# Nanobody variants against ubiquitin-conjugating enzyme E2 C

The starting design is a 116-residue nanobody that sits against a helix of ubiquitin-conjugating enzyme E2 C, with CDR3 reaching a nearby strand. All structures and outcomes here are computed rather than measured, so real binding may differ.

Target: MTLMMPGDEGISGFPESENLFKWVGTIHGAAGTVYKDLRCKLSLEFPSGYPYNAPTVKFVTPCYHPNVGTQCNICLDILKDKWSALYDVRTILLSIQSLLGEPNIDSSLNARAAELWTNPTAFKKYLLETYMKQVTTQEP

Starting design: EVQLVESGGGLVQPGRSLTLSCAASGFAFRISMLGWYRQAPGKQRELVAAIDDDVTTYADSVKGRFTISRDNAKNSIYLQMNSLRPEDTALYYCAALEKLLRQLYWGQGTQVTVSS

Modelled complex:
């Protein structure tokens, strides 16, 4: 497990603190997707059974997406039944970045986001509305 | 230093128009989601209008009457408010959500009062 990752391809990952089993990952939304320029933070928590068990990966910054649940959990096969002991933080972050632009509509955690995905203009309007409304729950 | 400075508020009669302006500096304006919010006395702050690139959204209560726009050369956003009603009375805030840092910035607010 690498202690640091290069920041190329719009991803990076570092241990959160002295606990080398908890990491912060960062993903830039890829050009050509509705998430372009949007920086997403993720938490990666490695269990005692790592590398034979997959880490728990969640968004720290809210992300409206067909495969992301309301508890910021991520539906992605490489984090579950297709996990491999050969996967590292870079592979996980790249796979999630790809998922942002190519969701699995047939196996969604957010049915409304999955339904709306087929209309990119409407999806982007709702994304803008959703993120900007979230700030109203915070004091200035 | 990040700054969002609103202007253009005032007292106006119902049915009249106002234009609010917000001058921004100190953050990545071009890649930010930008918006206008309002807070009436005793009410929660609500999103009035937002813009990201060429995509806009509006609260139902202002659709057809308010228009948000931006000028990237001046690092400014505007809210054109037409056919004003007493219920539009509120403190209006400019805000920016900088997408790269996911950082939220607020202005100080400008008061709009609509009364006969």
């Amino acid at each position: 497990m690498t202690l640091m990752m290069p920041g190329d391809e719009g991803i990076s990952g570092f241990p959160e603190s002295e606990n080398l089993f908890k990491w912060v990952g960062t993903i830039h939304g890829a050009a050509g997707t509705v998430y372009k320029d949007l920086r997403c933070k993720l938490s990666l928590e490695f269990p005692s059974g790592y590398p034979y068990n997959a880490p728990t990966v969640k968004f720290v910054t809210p992300c409206y997406h067909p495969n992301v649940g309301t508890q910021c959990n991520i539906c992605l096969d490489i984090l579950k039944d297709k996990w491999s002991a050969l996967y590292d933080v870079r592979t996980i972050l790249l796979s999630i970045q790809s998922l942002l632009g190519e969701p699995n509509i047939d196996s969604s955690l957010n049915a409304r986001a999955a339904e709306l995905w087929t209309n990119p203009t409407a999806f982007k309007k709702y994304l803008l509305e959703t993120y900007m409304k979230q700030v109203t729950t915070q004091e200035p | 230093e990040v700054q969002l400075v609103e202007s253009g508020g005032g007292l106006v009669q119902p049915g009249r128009s106002l234009t609010l302006s917000c001058a921004a500096s100190g953050f990545a304006f071009r890649i930010s989601m930008l918006g206008w919010y309002r807070q009436a006395p005793g009410k929660q702050r609500e999103l009035v209008a937002a813009i990201d690139d060429d995509v806009t959204t509006y609260a139902d209560s202002v659709k057809g009457r308010f228009t948000i726009s931006r000028d990237n050369a001046k690092n400014s956003i505007y809210l054109q408010m037409n056919s004003l009603r007493p219920e539009d009375t509120a403190l209006y805030y400019c805000a920016a959500l900088e997408k790269l840092l996911r950082q939220l910035y607020w202005g100080q607010g400008t008061q709009v009062t609509v009364s006969s």

Numbering runs sequentially along each chain, without an antibody scheme. Binder M33, Y37, L47 and A50 surround target M132 on the helix. CDR2 covers target K124, K125, L128 and E129, with a salt bridge from binder D53 to target K124. Binder L104 and W106 rest on target V135, while binder K99 and R102 meet the strand around target L38.

Each trial is compared with the parent, the best design so far.

## CDR3 between helix and strand

Trial 1 makes the CDR3 swap L97F, which is predicted to be damaging. The leucine only grazes target Y131 and M132, and the variant cannot be placed reliably. A rigid ring may be hard to fit beside the helix.

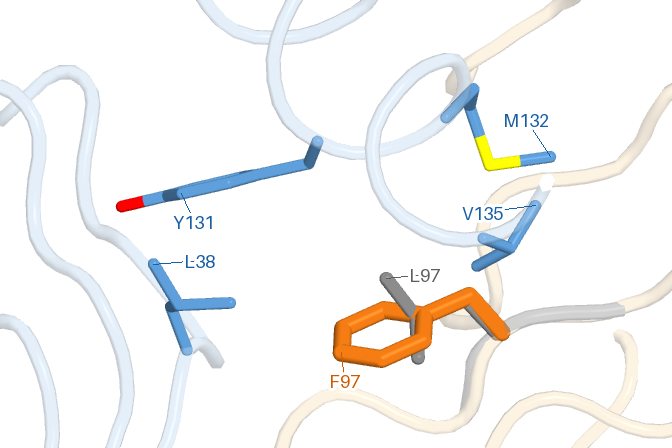
L97F overlaid on the parent's pose, with the old side chain gray, the new one orange, and target L38, Y131, M132 and V135 blue. Throughout, dashed lines are the polar contacts of just the one model drawn; the description keeps to bonds found in a majority of the models.

In trial 2, L100R in CDR3 is predicted to be damaging. The leucine lies at the fringe of target H28, D37 and R39. Arginine could in principle pair with the aspartate, but no dependable pose emerges to explain the result.

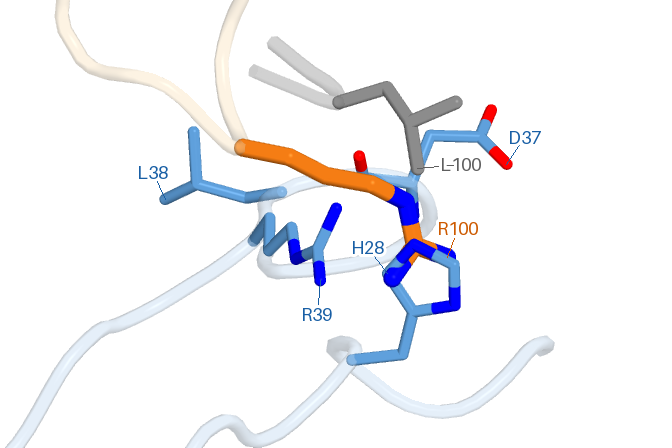
L100R overlaid on the parent's pose, beside target H28, D37 and R39.

Trial 3 combines K99F and R102Q in CDR3, with a damaging predicted effect. Both original residues lean on target L38, and the lysine also meets target D37. The variant loses positive charge and has no reliable placement, and neither swap can be blamed alone.

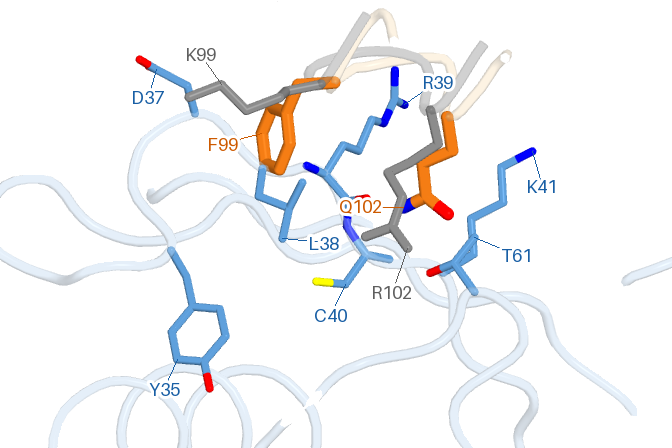
K99F and R102Q overlaid on the parent's pose, near target D37, L38 and R39.

Trial 4 pairs G35V in CDR1 with L97A and is predicted to be damaging. Both original residues skim target M132. Bulk is added at one position and removed at the other, but the uncertain pose leaves the cause open.

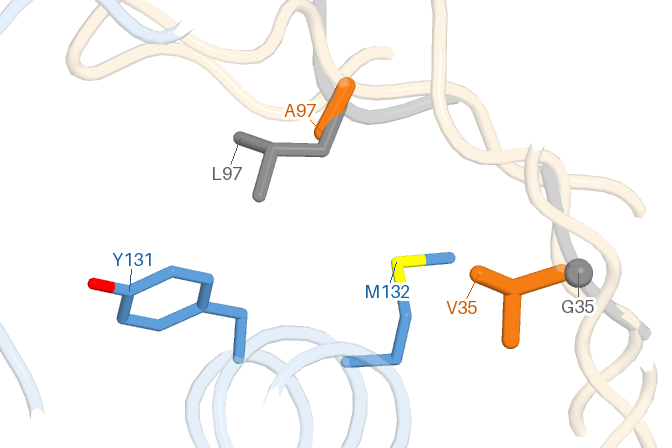
G35V and L97A overlaid on the parent's pose, by target Y131 and M132.

L97R, in trial 5, is predicted to be advantageous and becomes the parent. Like the leucine, the arginine brushes target Y131 and M132, and it now just reaches target V135. These light contacts explain little, so an accompanying shift in the pose may matter more.

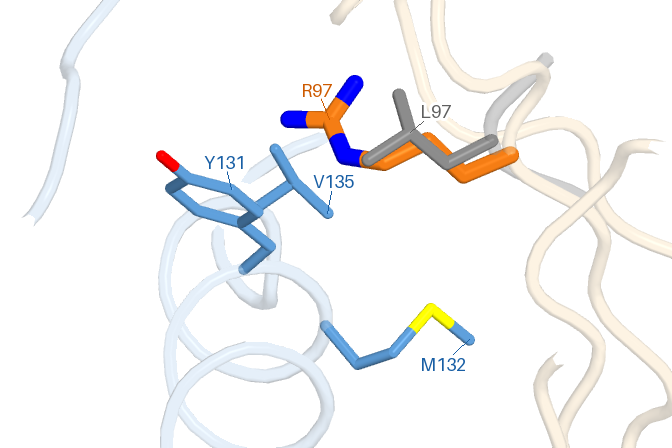
L97R beside target Y131, M132 and V135.

Trial 6 applies L100R to this parent, where it is predicted to be advantageous and is kept. A faint contact with target R39 gives way to a salt bridge with target D37. Binder M33 also gains target L38, and binder R102 pairs with target E139. The contrast with trial 2 suggests that the arginine's value depends on how the rest of the loop sits.

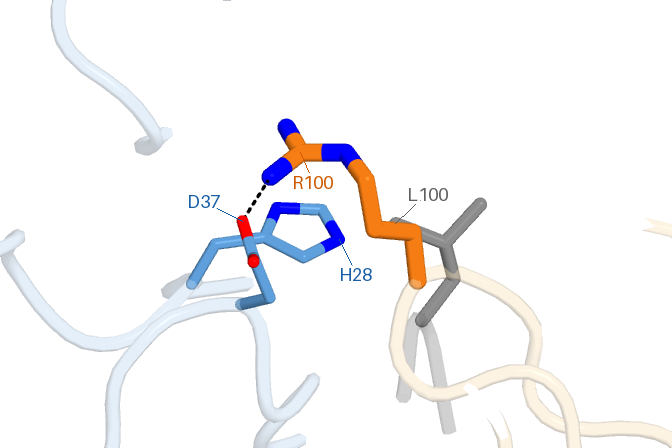
L100R near target H28 and D37, with the old binder overlaid on the new pose.

Trial 7 makes R97L and L104A in CDR3, a pair predicted to be advantageous and carried forward. The restored leucine lies against target M132 and V135, where the arginine leaned on target Y131. The alanine loosens the contact with target V135 and grazes target Q138. Binder R102 trades its salt bridge for a hydrogen bond to the backbone of target R39, and binder M33 leaves target L38.

The gain over the parent belongs to both swaps together. However, this design differs from the trial 2 variant only by L104A, so the smaller residue appears to help when binder L97 and R100 are present, perhaps by letting the loop settle.

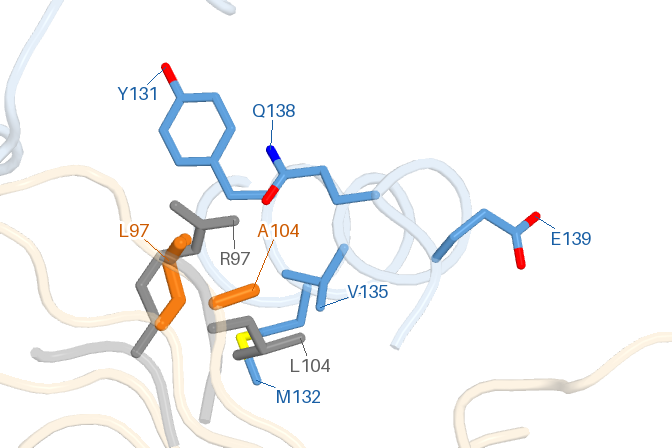
R97L and L104A beside target Y131, M132, V135 and Q138.

## CDR2 on the helix

In trial 8, D52P is predicted to be damaging. Proline keeps the aspartate's contact with target L128 and adds target M132, and other gains include a salt bridge from binder D54 to target K124. However, binder Y37 and L47 lose their hold on target M132, including the tyrosine's hydrogen bond to its backbone. Those framework contacts may be worth more than the new ones.

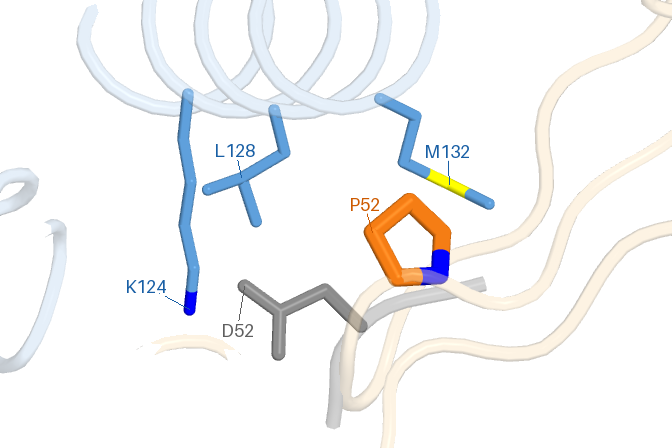
D52P beside target K124, L128 and M132.

## CDR3 along the strand

Trial 9, K99W, is predicted to be severely damaging. Tryptophan still covers target D37 and L38, reaches target Y131 and bonds to the backbone of target K36. But the lysine's main-chain hydrogen bond with target R39 disappears, binder R102 loses its bond to that residue, and binder R100 leaves target H28. The bulky ring probably displaces the loop.

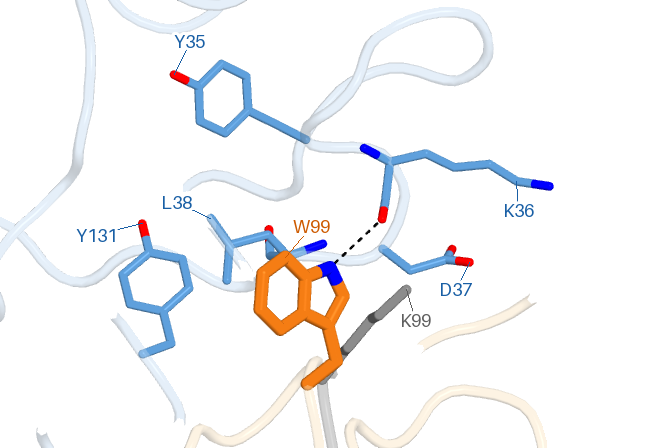
K99W among target K36, D37, L38 and Y131.

R102F, in trial 10, is predicted to be tolerated, with no clear change, so the parent stays. Arginine lies along target L38, R39 and T61 and hydrogen-bonds to the target backbone at R39 and P62. Phenylalanine gives up those bonds and rests on target L38, T61 and Y131, while binder A104 closes on target V135. Nonpolar packing may offset the loss.

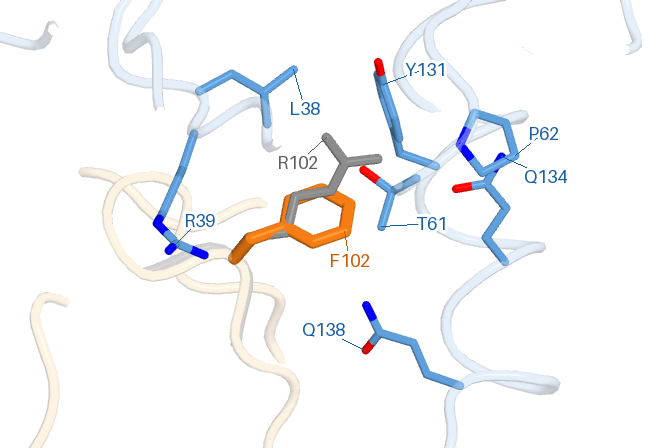
R102F near target L38, R39, T61, P62 and Y131.

For trial 11, the swap is R100L and the predicted effect is damaging. In the parent, the arginine lies against target H28 and D37, hydrogen-bonds to both through its backbone, and forms the salt bridge. Leucine retains only packing against target D37, which suggests that the polar contacts matter.

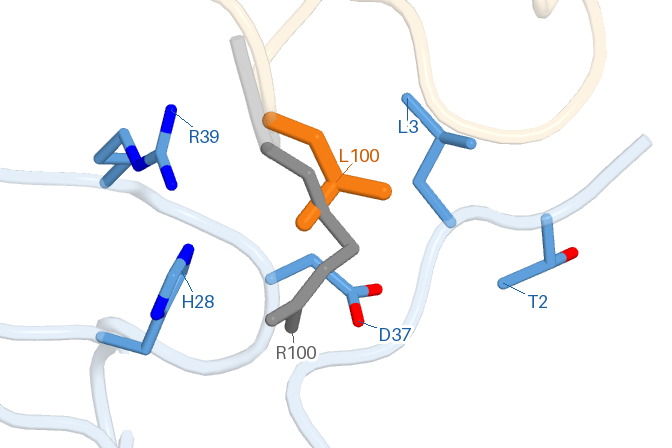
R100L beside target H28, D37 and R39.

Trial 12 joins R100L with R102W and is predicted to be damaging. Leucine merely skims target H28, D37 and R39. Tryptophan covers target L38, T61, P62 and Y131 without the arginine's hydrogen bonds. New contacts from binder I31 to target D37 and binder D53 to target K36 apparently cannot compensate. The tryptophan does not rescue R100L, though its own effect is unresolved.

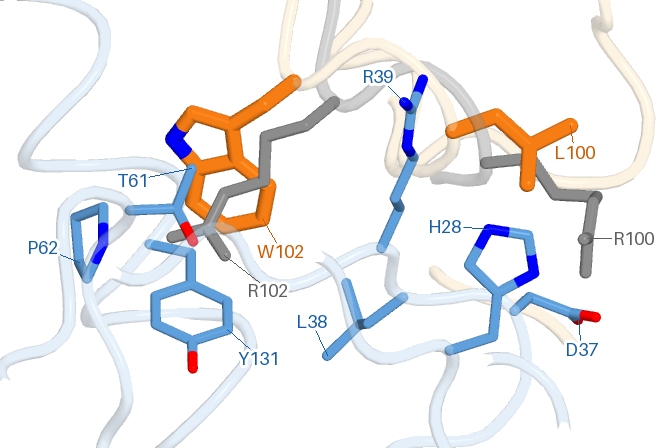
R100L and R102W near target D37, L38, T61 and Y131.

In trial 13, R100P is predicted to be damaging. Proline has neither a charge nor a backbone NH, and it hardly reaches target D37 and R39. Binder K99 and R102 also lose their hydrogen bonds to target R39, so the disturbance seems to spread along the loop.

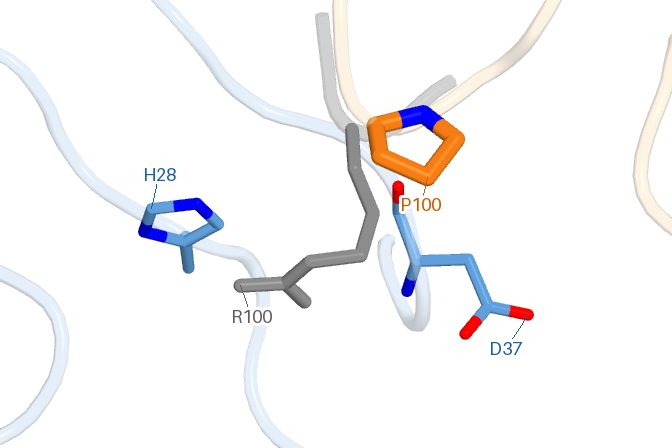
R100P beside target H28 and D37.

## The face around target M132

Trial 14 places G35K in CDR1 and is predicted to be strongly damaging. Glycine sits just within reach of target M132, and the variant has no trustworthy pose. A long, charged side chain probably finds neither room nor a partner there.

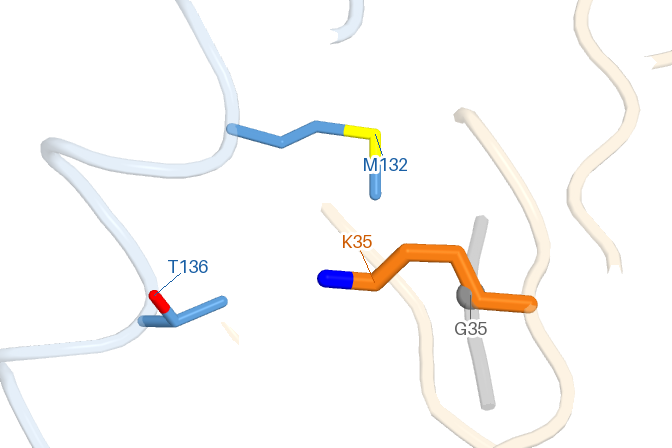
G35K near target M132 and T136.

A50Y in CDR2, trial 15, is predicted to be highly damaging. The alanine's methyl group fits against target L128 and M132. With tyrosine the binder cannot be positioned reliably, plausibly because the ring crowds the helix.

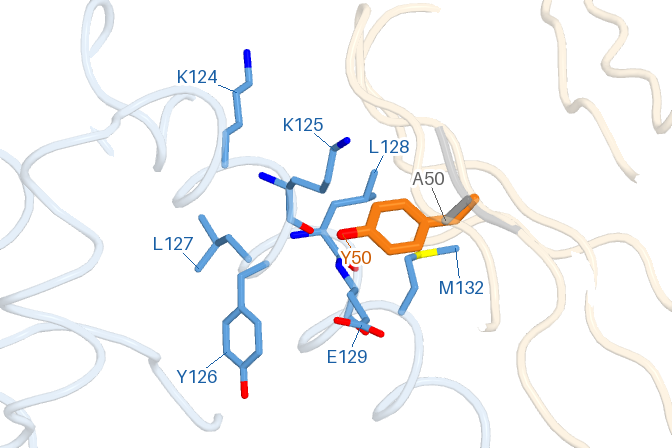
A50Y overlaid on the parent's pose, by target L128, E129 and M132.

Trial 16 combines M33E in CDR1 with R102N, and the predicted result is severely damaging. Glutamate keeps the methionine's contacts with target L128 and M132 but loses target Y131. Of the arginine's contacts, asparagine retains only packing on target R39, while binder A104 gains target V135. A charge on a nonpolar patch and a shorter reach along the strand could both contribute.

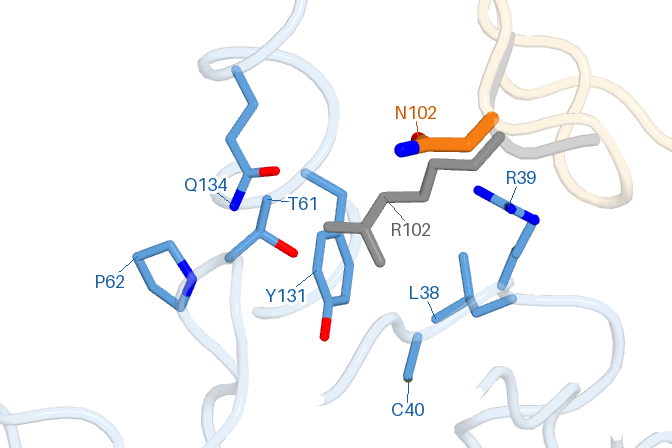
R102N near target L38, R39, T61 and P62.

## Charges around target D37

In trial 17, K99R is predicted to be tolerated but neutral, leaving the parent unchanged. Arginine preserves the packing on target D37 and L38 and the main-chain bond with target R39, and it adds a bond to the backbone of target K36. Tryptophan makes that added bond too, so preserving the loop's existing contacts seems more important.

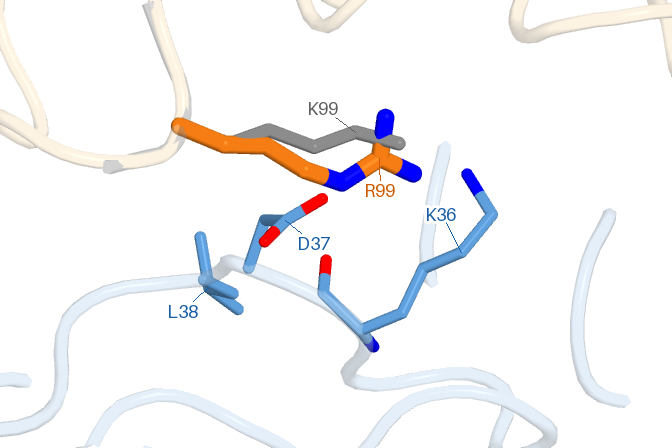
K99R beside target K36, D37 and L38.

Trial 18 reverses a charge with R100E, which is predicted to be damaging. The arginine's salt bridge and hydrogen bonds vanish, and glutamate sits close to the like charge of target D37. Repulsion may contribute, although the leucine and proline variants suggest that losing the arginine's contacts is enough.

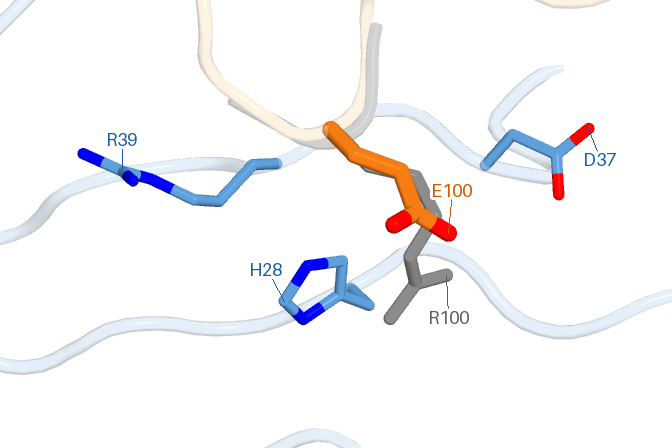
R100E beside target H28, D37 and R39.

## The whole interface

The best design comes from trial 7 and differs from the start by L100R and L104A. It is predicted to be far better than the start, with moderate confidence in the modelled interface.

Final design: EVQLVESGGGLVQPGRSLTLSCAASGFAFRISMLGWYRQAPGKQRELVAAIDDDVTTYADSVKGRFTISRDNAKNSIYLQMNSLRPEDTALYYCAALEKRLRQAYWGQGTQVTVSS

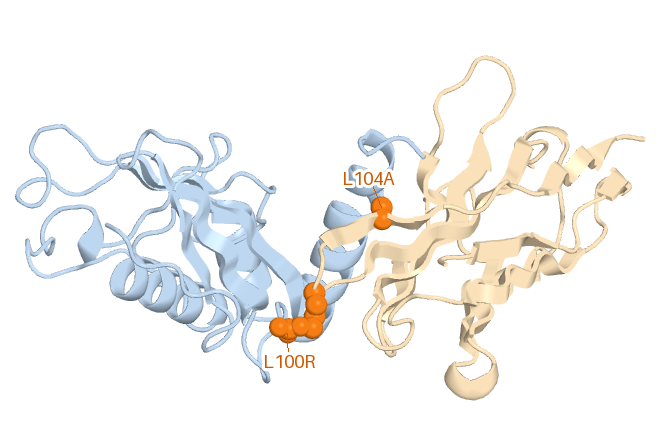
The final complex, with the target pale blue, the binder pale orange and the side chains that differ from the start as orange spheres.

On the target helix, the predictions favor a close, largely nonpolar fit around L128, Y131, M132 and V135. Binder M33, Y37, L47, L97 and W106 supply it, with the tyrosine also bonding to the target backbone and binder D53 pairing with target K124 at the edge. Small residues are favored at binder positions 35 and 50, and at 104 in this version of CDR3.

Along the strand, the predictions favor backbone hydrogen bonding and an arginine at binder position 100 facing target D37, provided the surrounding loop suits it. Binder position 99 accepts a flexible, positive lysine or arginine, and position 102 accepts arginine or phenylalanine.

They disfavor bulk at binder positions 35 and 50, aromatic rings at 97 and 99, proline at 52, and leucine, proline or glutamate in place of R100. A negative charge at binder position 33 is also suspect, though it appears only in a pair. Added contacts do not seem to repay a lost hold on target M132 or on the strand's backbone.